Mutating a minibinder against a Virgibacillus phosphodiesterase

A phenylalanine on a strand stood out at the binding site on RNA 2',3'-cyclic phosphodiesterase from Virgibacillus, an aromatic ring amid arginines and lysines.

Target sequence: MNSVPHYFVAIPLPDERKNYFKEIQKVWKKRLPYKQWPHREDLHITLKFLGAVTDSRRKQLEEELSMLENQRAFNISTGGLGYFGKPDRPRVLWGGVEKTDQLQHVYDAVEACAEKVGFQREKRPYKPHITIAKNWIGGADTSVLKEAMESDHRQEEFTVDEVVLFRIHPGHSPKYEVAARYQLKGKGI

Starting binder: MKLTLEQAKEKFQAMAKERGVEITEEDLAGDRALEILEDMADMDPENEEMDDFIDQFEAAIEAEQ

Structure prediction before any mutation:
């Protein structure tokens, strides 16, 4: 029986940002009741979630995604904490991501590449973030989360110089495997 | 109010189709379906109906144990 692997397209984090968010996770994991805390090697900024992708469709997608190599590298800032979900059930804890015009442009390019292979375009606005915890299992009292968000968190820039197609290995940690890399063009400062 | 597991799976399939996310029959197994649903929710993070549905799906799985 052949299961169909799942994939997503994302921007990987450099080591310094992975280490930064890992240390944030270590501090807050002791005090915030989230069931899941992604491994540092699984931290990323999602561009498009695809679901199940057959091998032939993956190869077509990889060919289309090669046009991302025509995009220029750019800088973004990351840092700060926020959440998605209800105020009394904050499902996801995230690290902030600056949504620049350049980030939006790469997101739009990924959507266009995937559309040529037959994937549906995302209809909702892009809201970039780095999930650092998910699945809230606490009660309605979220005062510790407010404390975490009010802490002084360092913003840092890094250069986005690649986009990655990740394969998902359910039940593993880390669970994402690089299936393909797309290097963006170097950008002069 | 409360979904059976079969109703939860049907709603999950409809939601994946509406969003263009490909899933297989094997993806309907409880914890796997939840993982995929959470990934879809990350792409629509302010959707409270998605958050409610995740809770309903978890409850439906627990009710079948």
């Amino acid at each position: 029986m052949n299961s169909v692997p799942h994939y997503f397209v994302a921007i990987p984090l450099p080591d310094e940002r992975k280490n930064y968010f890992k240390e944030i996770q270590k501090v807050w994991k002791k005090r915030l009741p989230y069931k899941q805390w992604p491994h540092r090697e699984d931290l990323h900024i999602t561009l498009k979630f695809l679901g199940a992708v057959t091998d032939s469709r993956r190869k077509q997608l990889e060919e289309e995604l090669s046009m991302l190599e025509n995009q220029r590298a750019f800088n973004i800032s990351t840092g700060g904490l926020g959440y998605f979900g209800k105020p009394d059930r904050p499902r996801v804890l995230w690290g902030g991501v600056e949504k620049t015009d350049q980030l939006q442009h790469v997101y739009d390019a990924v959507e266009a590449c995937a559309e040529k292979v037959g994937f549906q375009r995302e209809k909702r606005p892009y809201k970039p973030h780095i999930t650092i915890a998910k699945n809230w299992i606490g009660g309605a009292d979220t005062s510790v989360l407010k404390e975490a968000m009010e802490s002084d968190h360092r913003q840092e820039e890094f250069t986005v110089d690649e986009v990655v197609l990740f394969r998902i290995h359910p039940g593993h940690s880390p669970k994402y495997e690089v299936a393909a890399r797309y290097q963006l063009k170097g950008k002069g400062i | 109010m409360k979904l059976t597991l079969e109703q939860a799976k049907e709603k999950f399939q409809a939601m994946a189709k509406e969003r263009g996310v490909e899933i297989t029959e094997e993806d309907l197994a409880g914890d796997r379906a939840l993982e995929i649903l959470e990934d879809m929710a990350d792409m629509d993070p302010e959707n409270e109906e998605m958050d409610d549905f995740i809770d309903q799906f978890e409850a439906a799985i627990e009710a079948e144990q």

All structures and changes in binding were predicted by computer, and none was measured.

At the outset, binder Val21, Ile36, Asp39 and Met40 gathered around that ring, target Phe49. Acidic residues on the binder's third helix paired with target Lys86, Arg89 and Arg91. Each round mutated the parent, the best design so far, which was replaced only when a variant improved on it.

The first round put arginine in place of Ile54, and predicted affinity decreased. The isoleucine, on the third helix, had rested against target Arg91, whereas the arginine only grazed target Asn135. A positive charge probably suited this basic patch poorly.

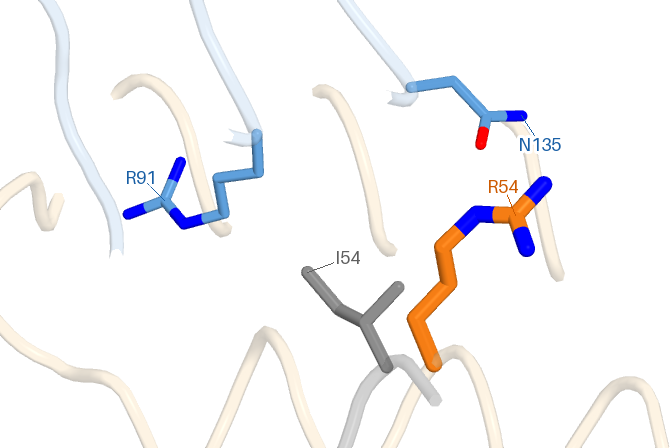
Arginine (orange) in place of Ile54 (gray), with target Arg91 and Asn135 in blue. These views use one predicted model apiece and draw its polar contacts as dashes; only those that persist from model to model count as bonds in the text.

Proline in place of Glu18, with glycine in place of Asp42, was disfavored by the calculation. The first helix lost its backbone hydrogen bond to target Gln120 and its salt bridge to target Lys123. Gly42's backbone bonded to target His129 and Thr131, apparently without compensating. Either mutation could also have destabilized its helix.

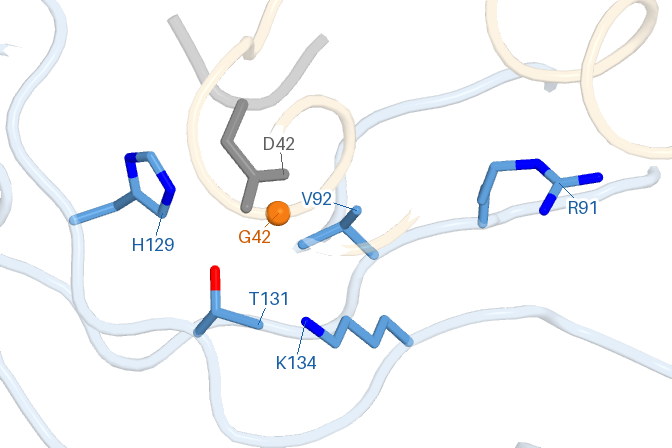
Glycine in place of Asp42, with target Arg91, His129 and Thr131.

Glutamate in place of Ile23 and isoleucine in place of Ala41 gave weaker predicted binding. Both turned glancing contacts into closer ones: Glu23 hydrogen-bonded to target His6, and Ile41 leaned on target Arg91. However, binder Glu22 stopped packing against target Ala52, so its loop may have been disturbed.

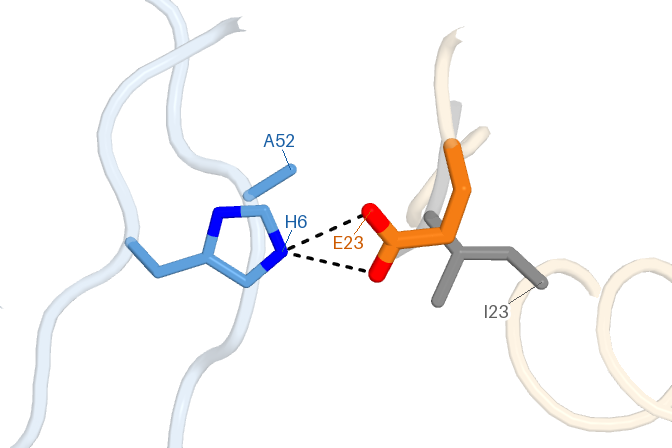
Glutamate in place of Ile23, with target His6 and Ala52.

Glutamate in place of Ala41 and glutamine in place of Asp52 were expected to reduce affinity. The second helix gained a salt bridge to target Arg91, while the third gave up its bridge to target Lys86. That may have been a poor trade, although neither mutation was tested alone.

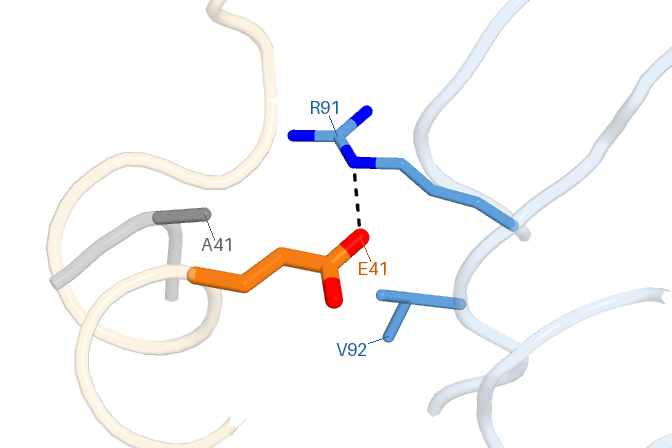
Glutamate in place of Ala41, with target Arg91 and Val92.

With glutamate in place of Asp27 and tyrosine in place of Glu58, predicted affinity decreased sharply. Glu27 kept the loop's hydrogen bond to target His6 and added packing, while Tyr58 hydrogen-bonded to target Asn135. These contacts did not explain the drop.

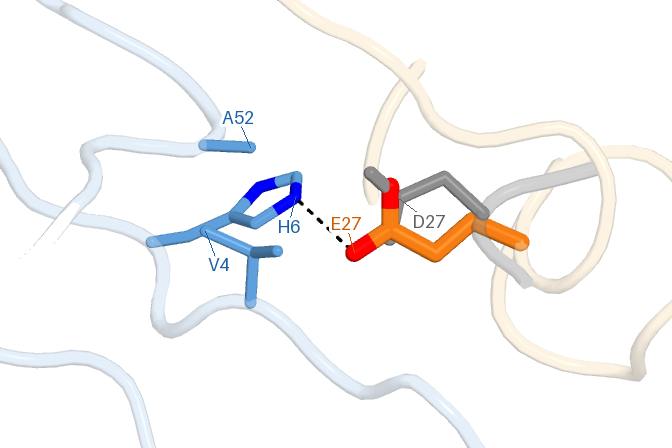
Glutamate in place of Asp27, with target Val4, His6 and Ala52.

Proline in place of Asp39 was strongly disfavored by the calculation. The aspartate had lain against target Phe49, but this variant could not be placed reliably on the target. Proline lacks the amide hydrogen that helical bonding needs, and probably disrupted the second helix.

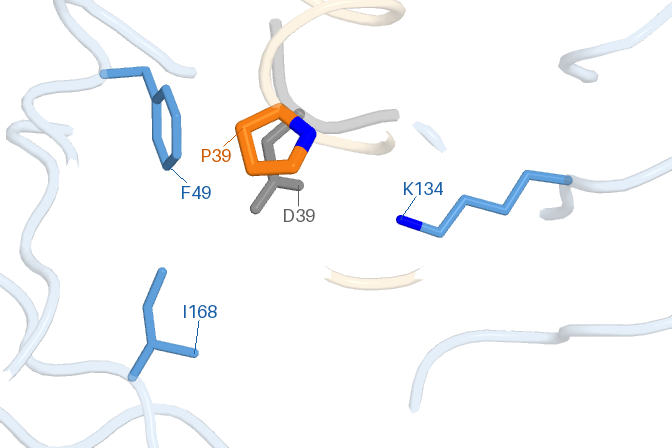
Proline in place of Asp39, overlaid on the parent's pose, with target Phe49, Lys134 and Ile168.

Aspartate in place of Glu58 left predicted affinity essentially unchanged. The glutamate had only brushed target Arg89 and Asn135, and the shorter acid made no lasting contact, so there was presumably little to lose.

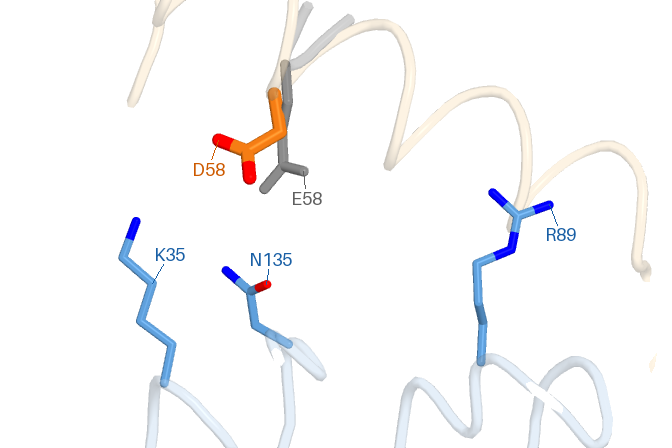
Aspartate in place of Glu58, with target Lys35, Arg89 and Asn135.

Glutamate in place of Asp55 increased predicted affinity and was carried forward. This third-helix residue still lay against target Arg89, although their salt bridge was absent from this model. The extra methylene may have allowed a better fit, but the contacts showed no clear cause.

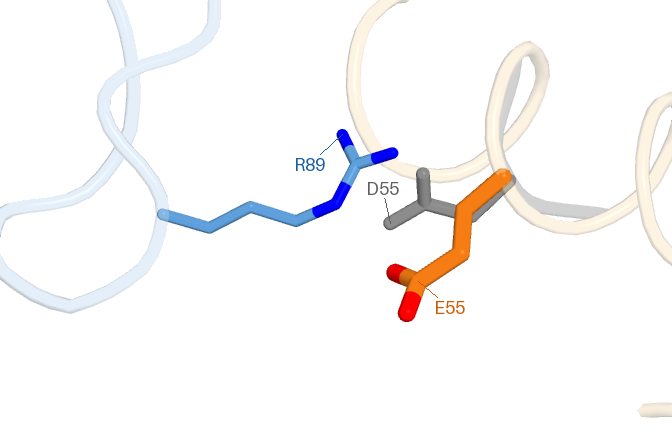
Glutamate in place of Asp55, with target Arg89.

Leucine in place of Val21 made predicted binding much weaker. Valine had sat against target Phe49, whereas leucine found no stable partner. The binder shifted, and its Glu22 lost both packing and backbone pairing with target Ala52. The loop seemed unable to accommodate the larger side chain.

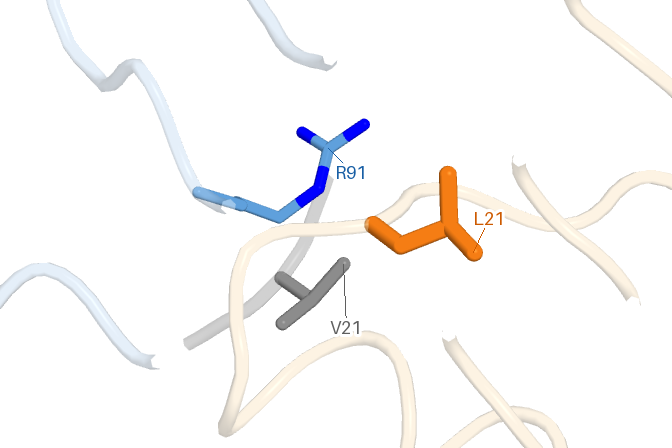
Leucine in place of Val21, with the parent overlaid on the new pose and target Arg91 drawn.

Asparagine in place of Gly20, with methionine in place of Glu55, decreased predicted affinity. Asn20 settled against target Gln120, but binder Glu18 lost its backbone hydrogen bond to that residue. Met55 stayed against target Arg89 without offering a complementary charge. Either change could have been responsible.

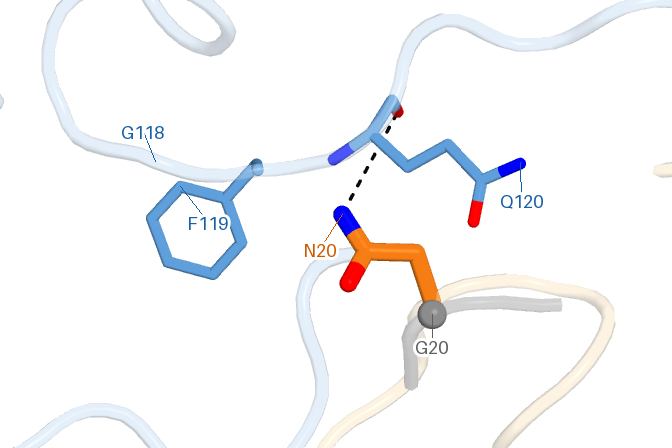
Asparagine in place of Gly20, with target Gly118, Phe119 and Gln120.

Serine in place of Gly20 and glutamate in place of Asp27 were expected to reduce affinity greatly. Ser20 made only faint contacts, and Glu27 kept its hydrogen bond to target His6 but lost its packing. Nearby binder contacts with target Ser3 and Val4 also went, as did the backbone bond to target Gln120. The loop may have needed glycine's flexibility, aspartate's shorter reach, or both.

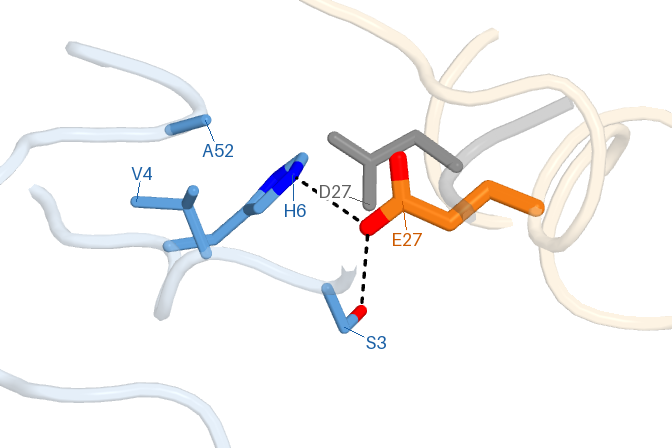
Glutamate in place of Asp27, with target Ser3, Val4, His6 and Ala52.

Proline in place of Gly30, with serine in place of Asn47, was favored by the calculation and gave a new parent. Neither position held a lasting target contact before or after. Proline may have steadied the start of the second helix. Binder Asp42 gained hydrogen bonds to target His129 and Thr131, but those had also appeared in disfavored variants.

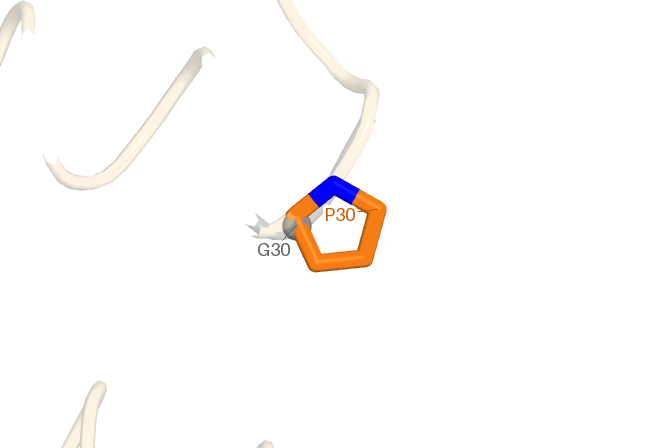
Proline in place of Gly30, with no target residue near enough to draw.

Threonine in place of Glu55 and leucine in place of Glu58 left predicted binding about the same. In this parent both glutamates formed salt bridges to target Arg89. Thr55 kept the packing and hydrogen-bonded to the arginine, perhaps making up for them, while Leu58 only skimmed it.

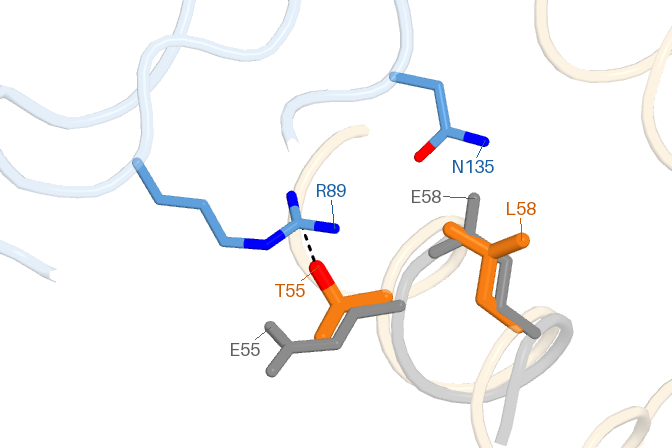
Threonine in place of Glu55 and leucine in place of Glu58, with target Arg89 and Asn135.

Leucine in place of Met40, with serine in place of Glu48, made no appreciable difference to predicted affinity. Leu40 reached target Phe49, which the methionine did not consistently do in this parent, and Ser48 gave up a marginal contact with target Lys86. Neither mutation was kept.

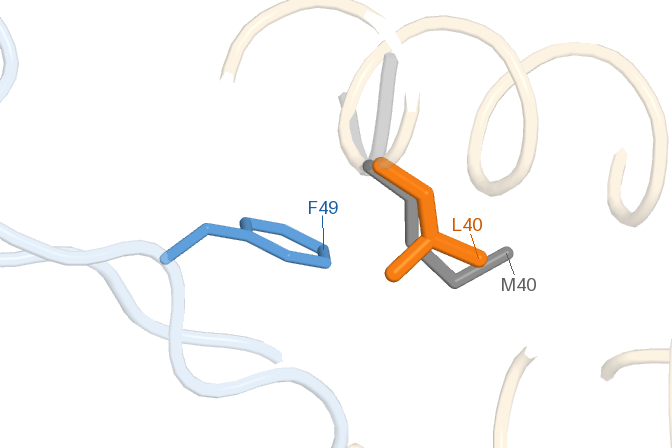
Leucine in place of Met40, with target Phe49.

With valine in place of Arg19 and aspartate in place of Pro45, predicted binding was far weaker. Valine removed a like charge beside target Arg124, and Asp45 gained a backbone hydrogen bond to target Gly85 and a salt bridge to target Lys127. Yet binder Glu46 lost its hold on that lysine and on target Phe84. Proline may have been shaping this loop, though valine's effect could not be separated.

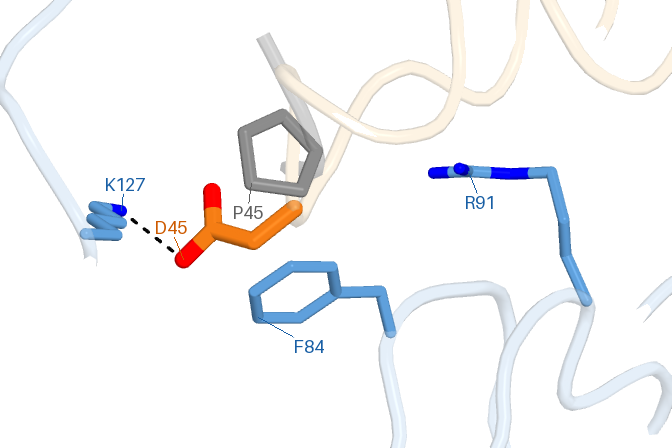
Aspartate in place of Pro45, with target Phe84, Arg91 and Lys127.

Asparagine in place of both Ala29 and Asp39 was expected to enhance affinity, and the pair was kept. Position 29 stayed clear of the target, Asn39 retained the packing against target Phe49, and binder Met43 gained contact with target Lys48. A neutral amide may cost less to bury beside an aromatic ring than a carboxylate, but Asn29 could also have helped indirectly.

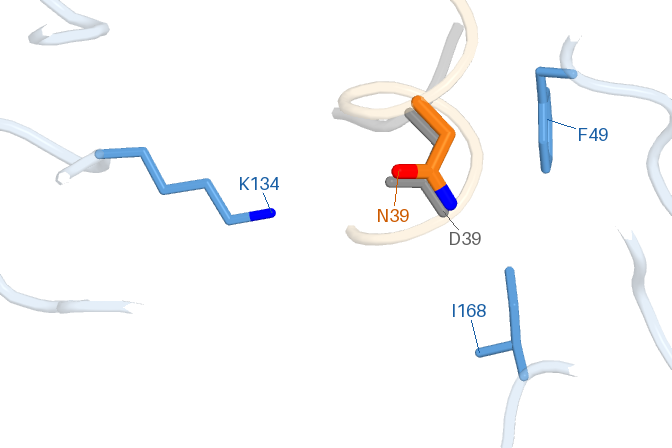
Asparagine in place of Asp39, with target Phe49, Lys134 and Ile168.

Asparagine in place of Glu18 and methionine in place of Val21 decreased predicted affinity steeply. Asn18 preserved the backbone bond to target Gln120, and Met21 touched target Phe49 and Gly51. However, binder Met40 left the ring and binder Glu22 lost its salt bridge to target Arg57, again suggesting crowding at position 21.

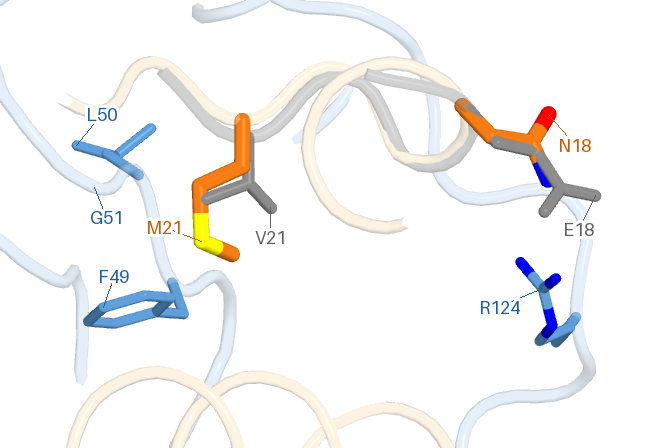
Methionine in place of Val21 and asparagine in place of Glu18, with target Phe49, Leu50, Gly51 and Arg124.

The best design therefore came from the sixteenth round and carried Asn29, Pro30, Asn39, Ser47 and Glu55. Its predicted binding was far stronger than the starting binder's, and its interface was modelled with confidence.

Final binder: MKLTLEQAKEKFQAMAKERGVEITEEDLNPDRALEILENMADMDPESEEMDDFIEQFEAAIEAEQ

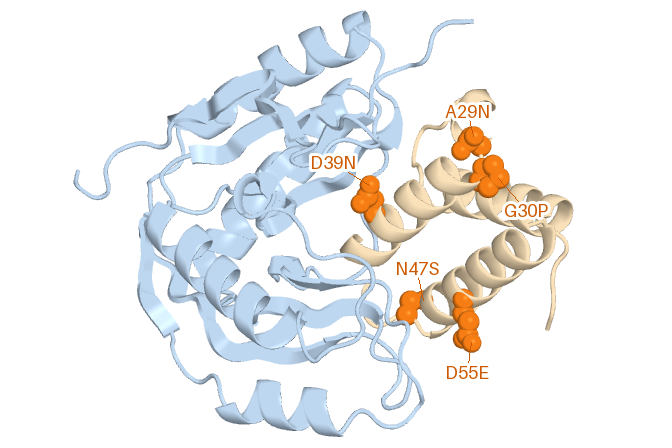
The final complex, with the target pale blue, the binder pale orange and the mutated side chains as orange spheres.

Overall, the predictions favored a binder that surrounded target Phe49 with a compact valine at 21, hydrophobic side chains at 36 and 40, and probably a neutral amide at 39. Alongside, binder Glu22 paired with target Ala52 and Arg57, and binder Asp27 with target His6. Binder acids at 35, 38, 44, 46, 51 and 52 met the surrounding lysines and arginines, while binder Pro45 and Ile54 supplied nonpolar packing. Glutamate was preferred to aspartate at 55, position 58 appeared fairly tolerant, and Pro30 with Ser47 helped from outside the interface.

The calculation disfavored larger side chains at 21, proline in mid-helix at 39 and arginine at 54. Replacing Gly20, Ala41 or Pro45, or lengthening Asp27, also looked best avoided, though that evidence came only from paired mutations. Added contacts alone were a poor guide to predicted affinity, since they often came at the expense of existing ones.